Minibinder variants against a PAAR domain-containing protein

The target, a PAAR domain-containing protein from Gammaproteobacteria: MRTIIQGKKVILVGDTTTTGGKVLSGSPLANQTQALARKGDPVFCPACKATGMISEGSTLANIAGVEIALEGHKVTCGCPDGCKLVASA

The starting design, a 75-residue minibinder: DEREVRLFLIIMRIIAANFRRNEETLSRRGRREFLEVFEENLEEMRRMRRRNPRLRREVDEVIDIVERYLRILRR

Here is the predicted structure of the unmutated complex.
């Protein structure tokens, strides 16, 4: 089961993108085995072979202004249209 | 599993703390967004409480916080 905020699943390290990318790191706010992705966290994009970053986040779920990323949020990468986060579970 | 429940509870506590921090300056839209998030997740917390008896106290603590904030938001 995955936590849902504003109708969207939270994103963890290892989750994917619409271009087959992977979230590379996140915050260990939860327990040490589940890192929450946030706006600004790195994402590898295999389509453009570049490391991009998460460019959207939740306005409600933030810690000291660092917004938690949700499924469907944008990733800015080397692709002209970018990509979007997909929860793996 | 219990790790997923604990992650959920941490996220709810983060949202609740953000509400508390900004309560007096929230716009009408902002208050509505917090109301919706708290309402949407309250029933899931009740299901978690039933399914996870070992975590009942931890879940109840967050339910109590959310119910208190819902009472404020509905006024």
């Amino acid at each position: 089961m995955r936590t849902i905020i504003q109708g969207k699943k939270v994103i963890l390290v290892g989750d994917t993108t619409t271009t087959g990318g992977k979230v590379l790191s996140g915050s260990p706010l939860a327990n040490q085995t589940q890192a929450l992705a946030r706006k600004g966290d790195p994402v590898f994009c295999p389509a453009c072979k570049a490391t991009g970053m998460i460019s959207e986040g939740s306005t409600l779920a933030n810690i000291a202004g660092v917004e938690i990323a949700l499924e469907g949020h944008k990733v800015t990468c080397g692709c002209p249209d970018g990509c979007k986060l997909v929860a793996s579970a | 599993d219990e790790r997923e429940v604990r992650l959920f509870l941490i996220i709810m506590r983060i949202i609740a703390a953000n509400f508390r921090r900004n309560e007096e300056t929230l716009s009408r839209r902002g208050r509505r967004e917090f109301l919706e998030v708290f309402e949407e997740n309250l029933e899931e917390m009740r299901r978690m409480r039933r399914r996870n008896p070992r975590l009942r106290r931890e879940v109840d603590e967050v339910i109590d916080i959310v119910e208190r904030y819902l009472r404020i938001l509905r006024r």

The site lies entirely in target loops and takes in Met1 to Gln6, Val10 and Leu12, Leu29 to Leu36, Thr59 to Ile63, and Ile68. The binder's first helix lies across it, while the second meets target Leu60 and Met1. All structures and binding outcomes here come from prediction, and none has been measured.

With Arg3→Val and Phe8→Ser in the binder's first helix, predicted affinity is about the same as at the start. Val3, like the arginine, only grazes the target near Thr33. Ser8 replaces packing against target Thr3 with a hydrogen bond to it, possibly an even trade. Neither mutation is kept.

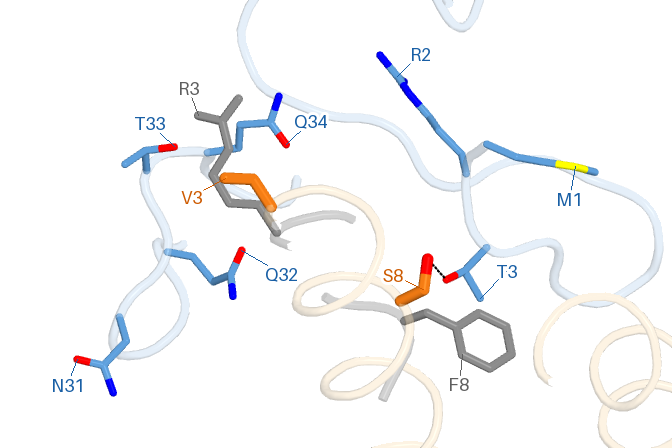
Arg3→Val and Phe8→Ser, with old side chains gray, new ones orange, and target residues, including Thr3 and Thr33, blue. Throughout, dashed lines are the polar contacts of just the one model drawn; only those that persist from model to model count as bonds in the text.

Phe8→Arg with Glu33→Trp likely disfavors complex formation. Phe8 originally rests on target Thr3, and Glu33, in the second helix, on target Leu60. The variant cannot be placed reliably on the target, so neither mutation can be singled out, and both are dropped.

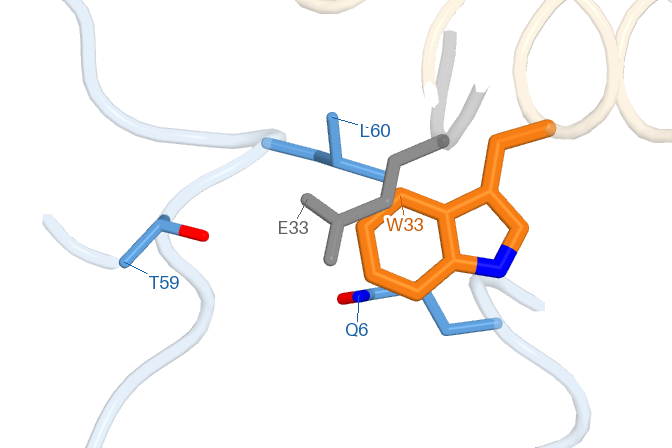
Glu33→Trp with target Gln6, Thr59 and Leu60.

Ile11→Trp weakens predicted affinity for the target. The isoleucine sits midway along the first helix, among target Thr3, Ile5, Val10 and Leu36. No dependable structure emerges for the tryptophan complex, but its double ring is plausibly too large for that space.

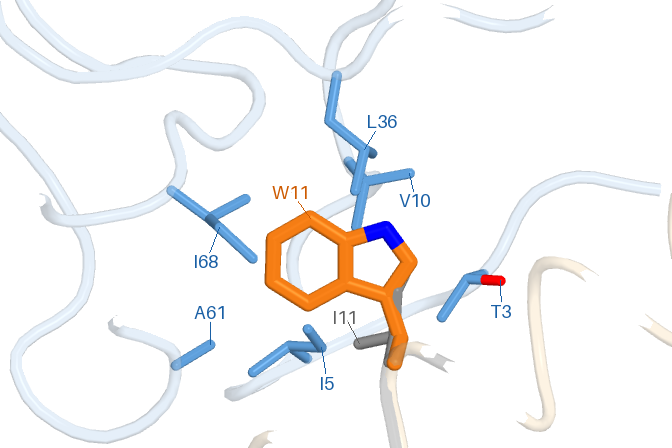
Ile11→Trp, laid onto the earlier design's pose, with target Thr3, Ile5, Val10 and Leu36.

The design with Ile11→Leu and Ile15→Trp is set against the start, still the best design so far, and its modelled binding is inferior. Ile15 normally lies against target Ile5 and Ala61, one helical turn from binder Ile11. Reshaping both may spoil a close fit, though the new complex is too uncertain to show how.

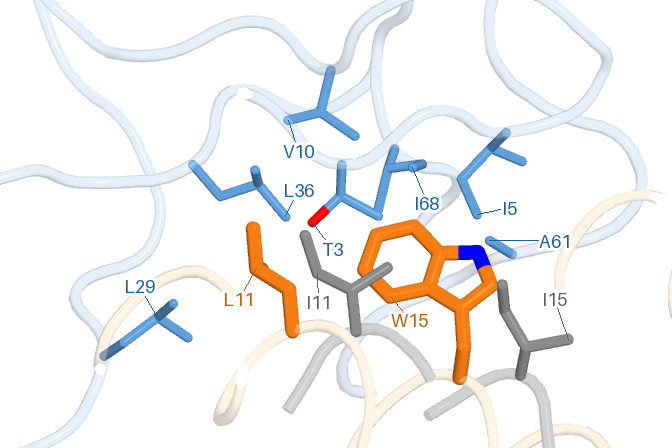
Ile11→Leu and Ile15→Trp with target Ile5, Val10, Leu36 and Ala61.

For Ile10→Leu with Phe34→Tyr, computed binding is tighter. Leu10 keeps the isoleucine's contact with target Ala30 and also reaches Leu29, while Tyr34, in the second helix, lies against target Leu60 as the phenylalanine does. Elsewhere, binder Leu7 gains packing with target Leu12 and binder Asn18 with Leu60, while binder Glu44 eases off Met1. Broader nonpolar coverage may explain the gain, but the credit belongs to the pair. Both are carried forward.

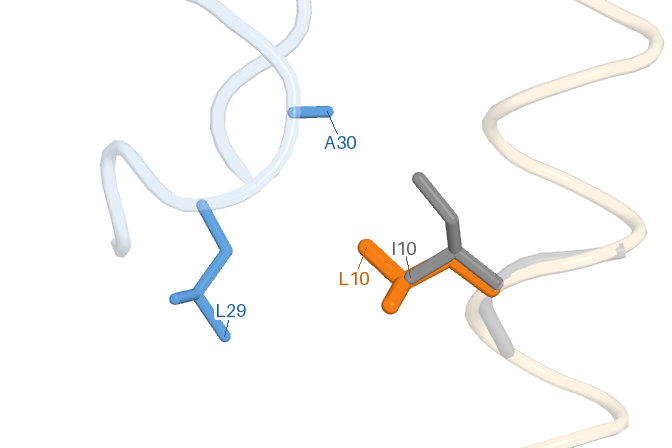
Ile10→Leu with target Leu29 and Ala30.

Once Asn41→Ile and Glu44→Leu are in the second helix, affinity is expected to be lower. Asn41 hydrogen-bonds to the backbone of target Ile4, and Glu44 brushes target Met1. Neither replacement holds a steady contact, and packing is also lost between binder Phe8 and target Met1, and between binder Val37 and target Ile5. An isoleucine side chain cannot form the hydrogen bond, which may be part of the cost. The pair is dropped.

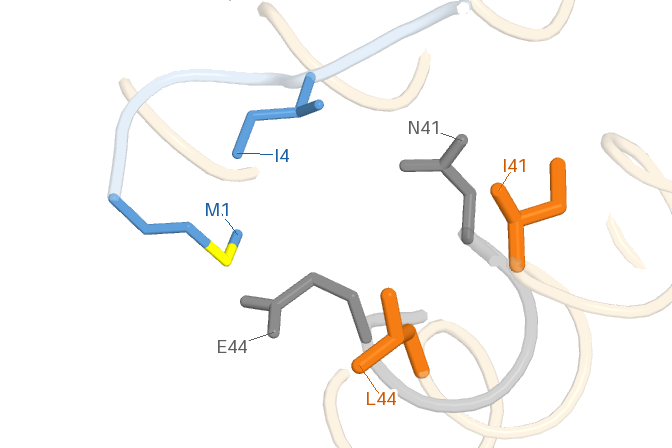
Asn41→Ile and Glu44→Leu with target Met1 and Ile4.

Phe8→His is predicted to favor complex formation. Where phenylalanine leans on target Met1 and Thr3, histidine both packs against Thr3 and hydrogen-bonds to it. A polar ring seems to suit threonine, which offers a methyl and a hydroxyl. The earlier Ser8 design makes the bond without a gain, so the combination may be what matters. His8 joins the best design so far.

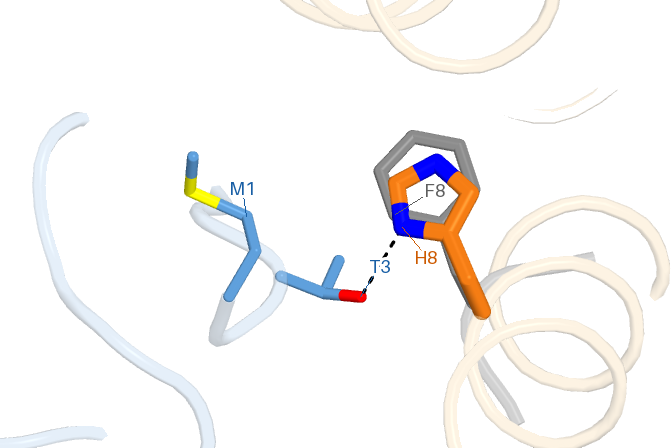
Phe8→His with target Met1 and Thr3.

Ile11→Gly greatly weakens predicted affinity. Packing against target Thr3, Ile5, Val10 and Leu36 shrinks to a faint touch on Thr3, and a new hydrogen bond from binder His8 to that residue's backbone does not compensate. Glycine probably leaves a cavity and may also loosen the helix.

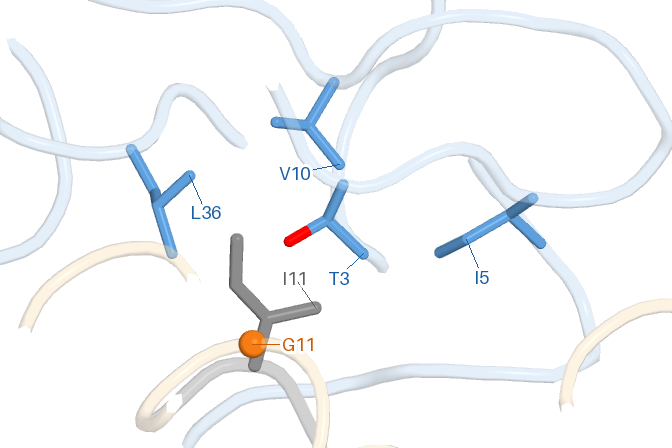
Ile11→Gly with target Thr3, Ile5, Val10 and Leu36.

The design with His8→Phe and Asn18→His is compared with the best design so far, and its computed binding is far inferior. Phe8 covers target Met1, Arg2 and Thr3 but gives up the hydrogen bond. His18 still touches target Leu60, yet exchanges the asparagine's bonds to the backbone and side chain of target Asn62 for a bond to the Thr59 backbone. Binder Ile14 also leaves target Ala61. Undoing His8 presumably explains part of the loss, and the change at 18 may add to it. Neither is kept.

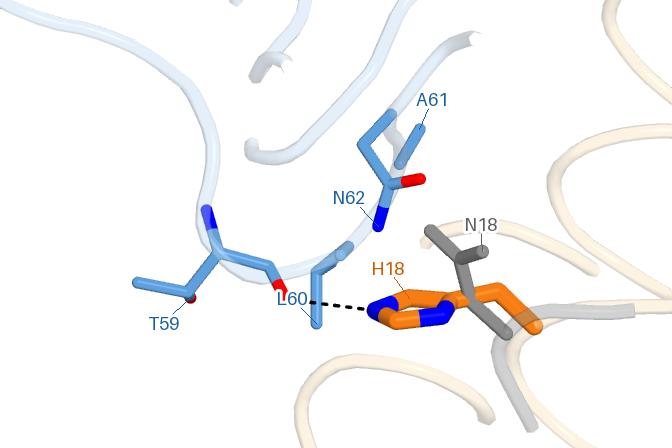
Asn18→His with target Thr59, Leu60, Ala61 and Asn62.

For Ile15→Leu, the computation gives tighter binding. Leucine retains target Ile5 and Ala61 and adds Leu60, although binder Ile14 and Asn18 lose their packing against Ala61 and Leu60 respectively. The two side chains are the same size, so the benefit probably comes from shape, with leucine branching farther from the backbone. Leu15 is carried forward.

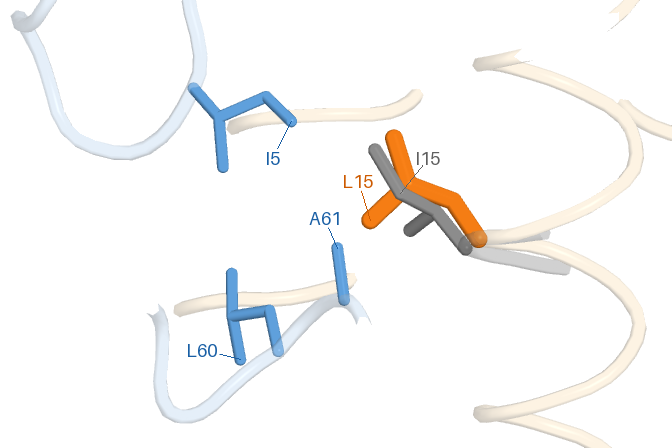
Ile15→Leu with target Ile5, Leu60 and Ala61.

With Leu15→Ala in the sequence, predicted affinity is much lower. Alanine loses target Ile5 and Ala61 and scarcely reaches Leu60. Binder Ile11, Ile14 and Asn18 pick up contacts with those residues, but apparently cannot replace the missing bulk. Binder Val37 also loses target Leu60, and binder Arg3 its hydrogen bond to target Thr33.

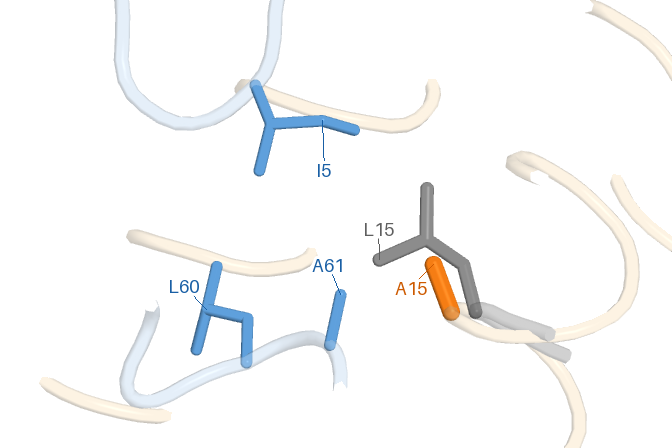
Leu15→Ala with target Ile5, Leu60 and Ala61.

Leu10→Lys likely leaves complex formation about as it is. Lysine gives up target Ala30 to lie along Leu29 and hydrogen-bond to its backbone, while the bond from binder Arg3 to target Thr33 disappears. Its long carbon chain and polar tip seem to make up for what is lost. Leu10 stays.

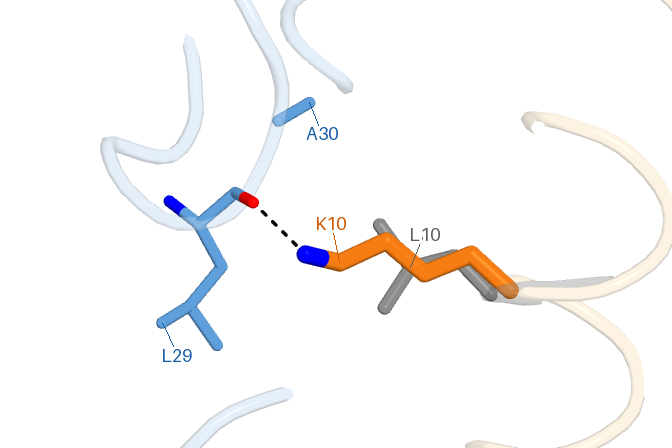
Leu10→Lys with target Leu29 and Ala30.

Ile11→Thr lowers modelled affinity for the target. Threonine keeps target Thr3 but loses Val10 and Leu36. Elsewhere, binder Leu10 leaves target Ala30 and binder Asn18 gains a hydrogen bond to target Asn62. Though branched like isoleucine, threonine is probably too short and polar for this hydrophobic patch.

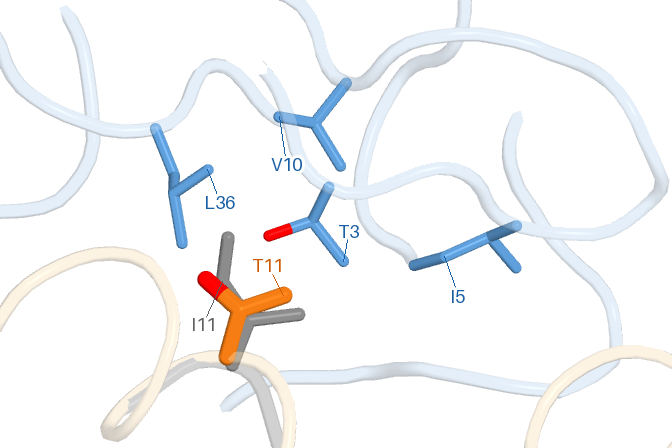
Ile11→Thr with target Thr3, Ile5, Val10 and Leu36.

Set against the best design so far, the Leu15→Trp design has far inferior predicted binding. Tryptophan touches the same target residues, Ile5, Leu60 and Ala61, so its contacts alone do not explain the drop. Binder Val37 shifts from target Leu60 to Gln6, hinting that the large ring disturbs how the second helix sits.

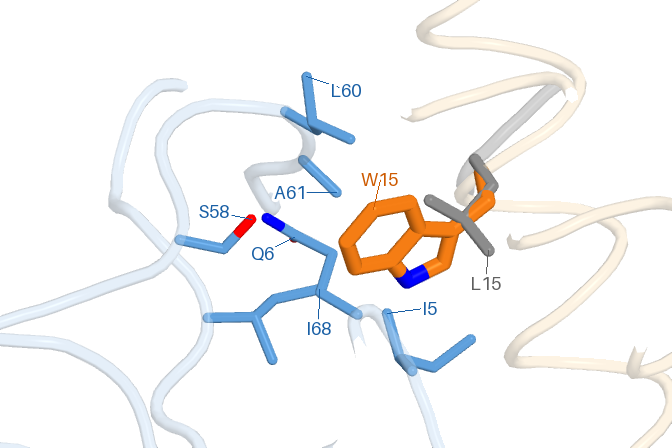
Leu15→Trp with target Ile5, Gln6, Leu60 and Ala61.

For Ile14→Lys, computed binding is weaker. The isoleucine, in the first helix, meets target Ile63 and Ile68, whereas lysine keeps only Ile63. Binder Leu7 and Leu10 lose target Leu12 and Ala30 respectively, and binder Asn18 loses its bond to the Asn62 backbone. A charge beside these nonpolar target residues may unsettle the whole helix.

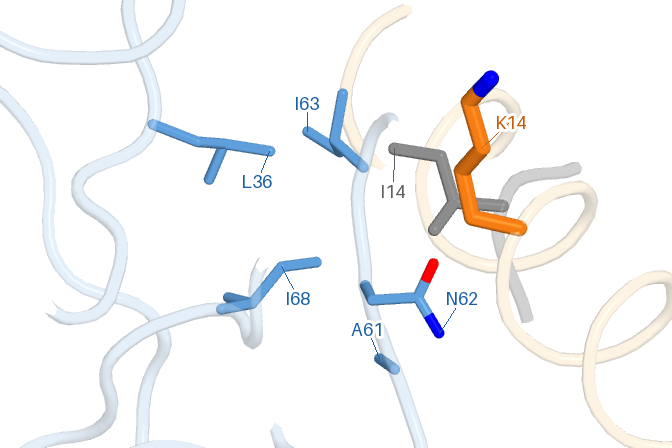
Ile14→Lys with target Asn62, Ile63 and Ile68.

Once Ile11→Gly and Asn18→Arg are both present, affinity is expected to be far lower. They replace the side chains that pack against target Thr3, Val10 and Leu36 and bond to the backbone of target Leu60 and Asn62. No trustworthy bound arrangement results. Glycine alone is already very costly in an earlier design, so the arginine's share is unknown.

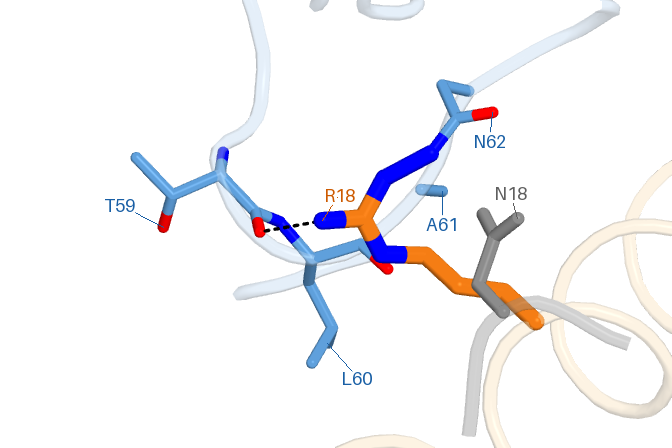
Asn18→Arg with target Thr59, Leu60, Ala61 and Asn62.

Arg3→Ile likely has little effect on complex formation. A hydrogen bond to target Thr33 gives way to packing against target Gln34. Near the start of the helix, either contact seems to serve about equally, and Arg3 is retained.

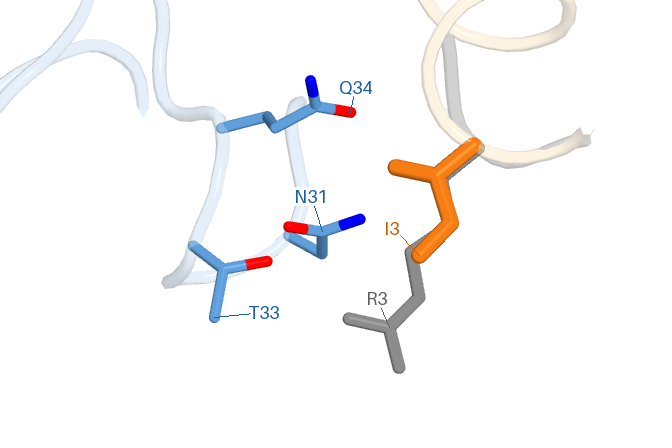
Arg3→Ile with target Asn31, Thr33 and Gln34.

Ile11→Gly, now alone in the design carrying Leu15, sharply weakens predicted affinity. Contact with target Val10 and Leu36 vanishes, and little remains with Thr3. Binder His8 adds hydrogen bonding to target Thr3 and binder Leu10 reaches Leu36, but these neighbors again appear unable to stand in for the isoleucine.

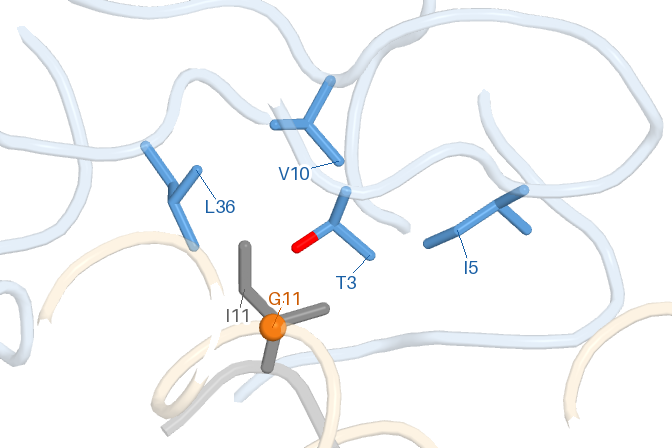
Ile11→Gly with target Thr3, Ile5, Val10 and Leu36.

The best design overall carries Phe8→His, Ile10→Leu, Ile15→Leu and Phe34→Tyr. Its interface is modelled with confidence, and it is predicted to bind far better than the start.

Its sequence: DEREVRLHLLIMRILAANFRRNEETLSRRGRREYLEVFEENLEEMRRMRRRNPRLRREVDEVIDIVERYLRILRR

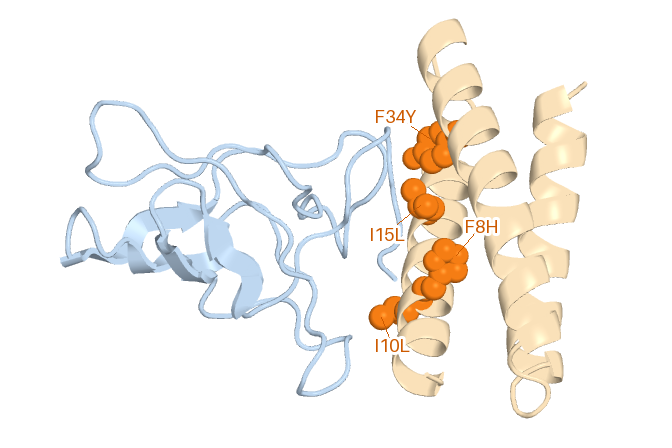
The final complex, with the target pale blue, the binder pale orange, and side chains that differ from the start as orange spheres.

The predictions favor a helix with medium-sized aliphatic side chains at the center of its binding face: Ile11 against target Thr3, Val10 and Leu36, Ile14 against target Ile63 and Ile68, and Leu15 against target Ile5, Leu60 and Ala61. Binder Leu7, never varied, extends this face to target Leu12, Gln34 and Leu36. Binder Leu10 and Tyr34 are favored as a pair, with the tyrosine both packing against target Leu60 and bonding to its backbone in the final model.

Around that core, they favor polar residues with specific partners: His8 for target Thr3 and, on the less direct evidence of paired mutations, Asn18 for the target backbone at Leu60 and Asn62, and Asn41 for the backbone at Ile4. Binder positions 3 and 10 tolerate some change. What they advise against is glycine, threonine or tryptophan at 11, alanine or tryptophan at 15, lysine at 14, and making 41 and 44 hydrophobic together.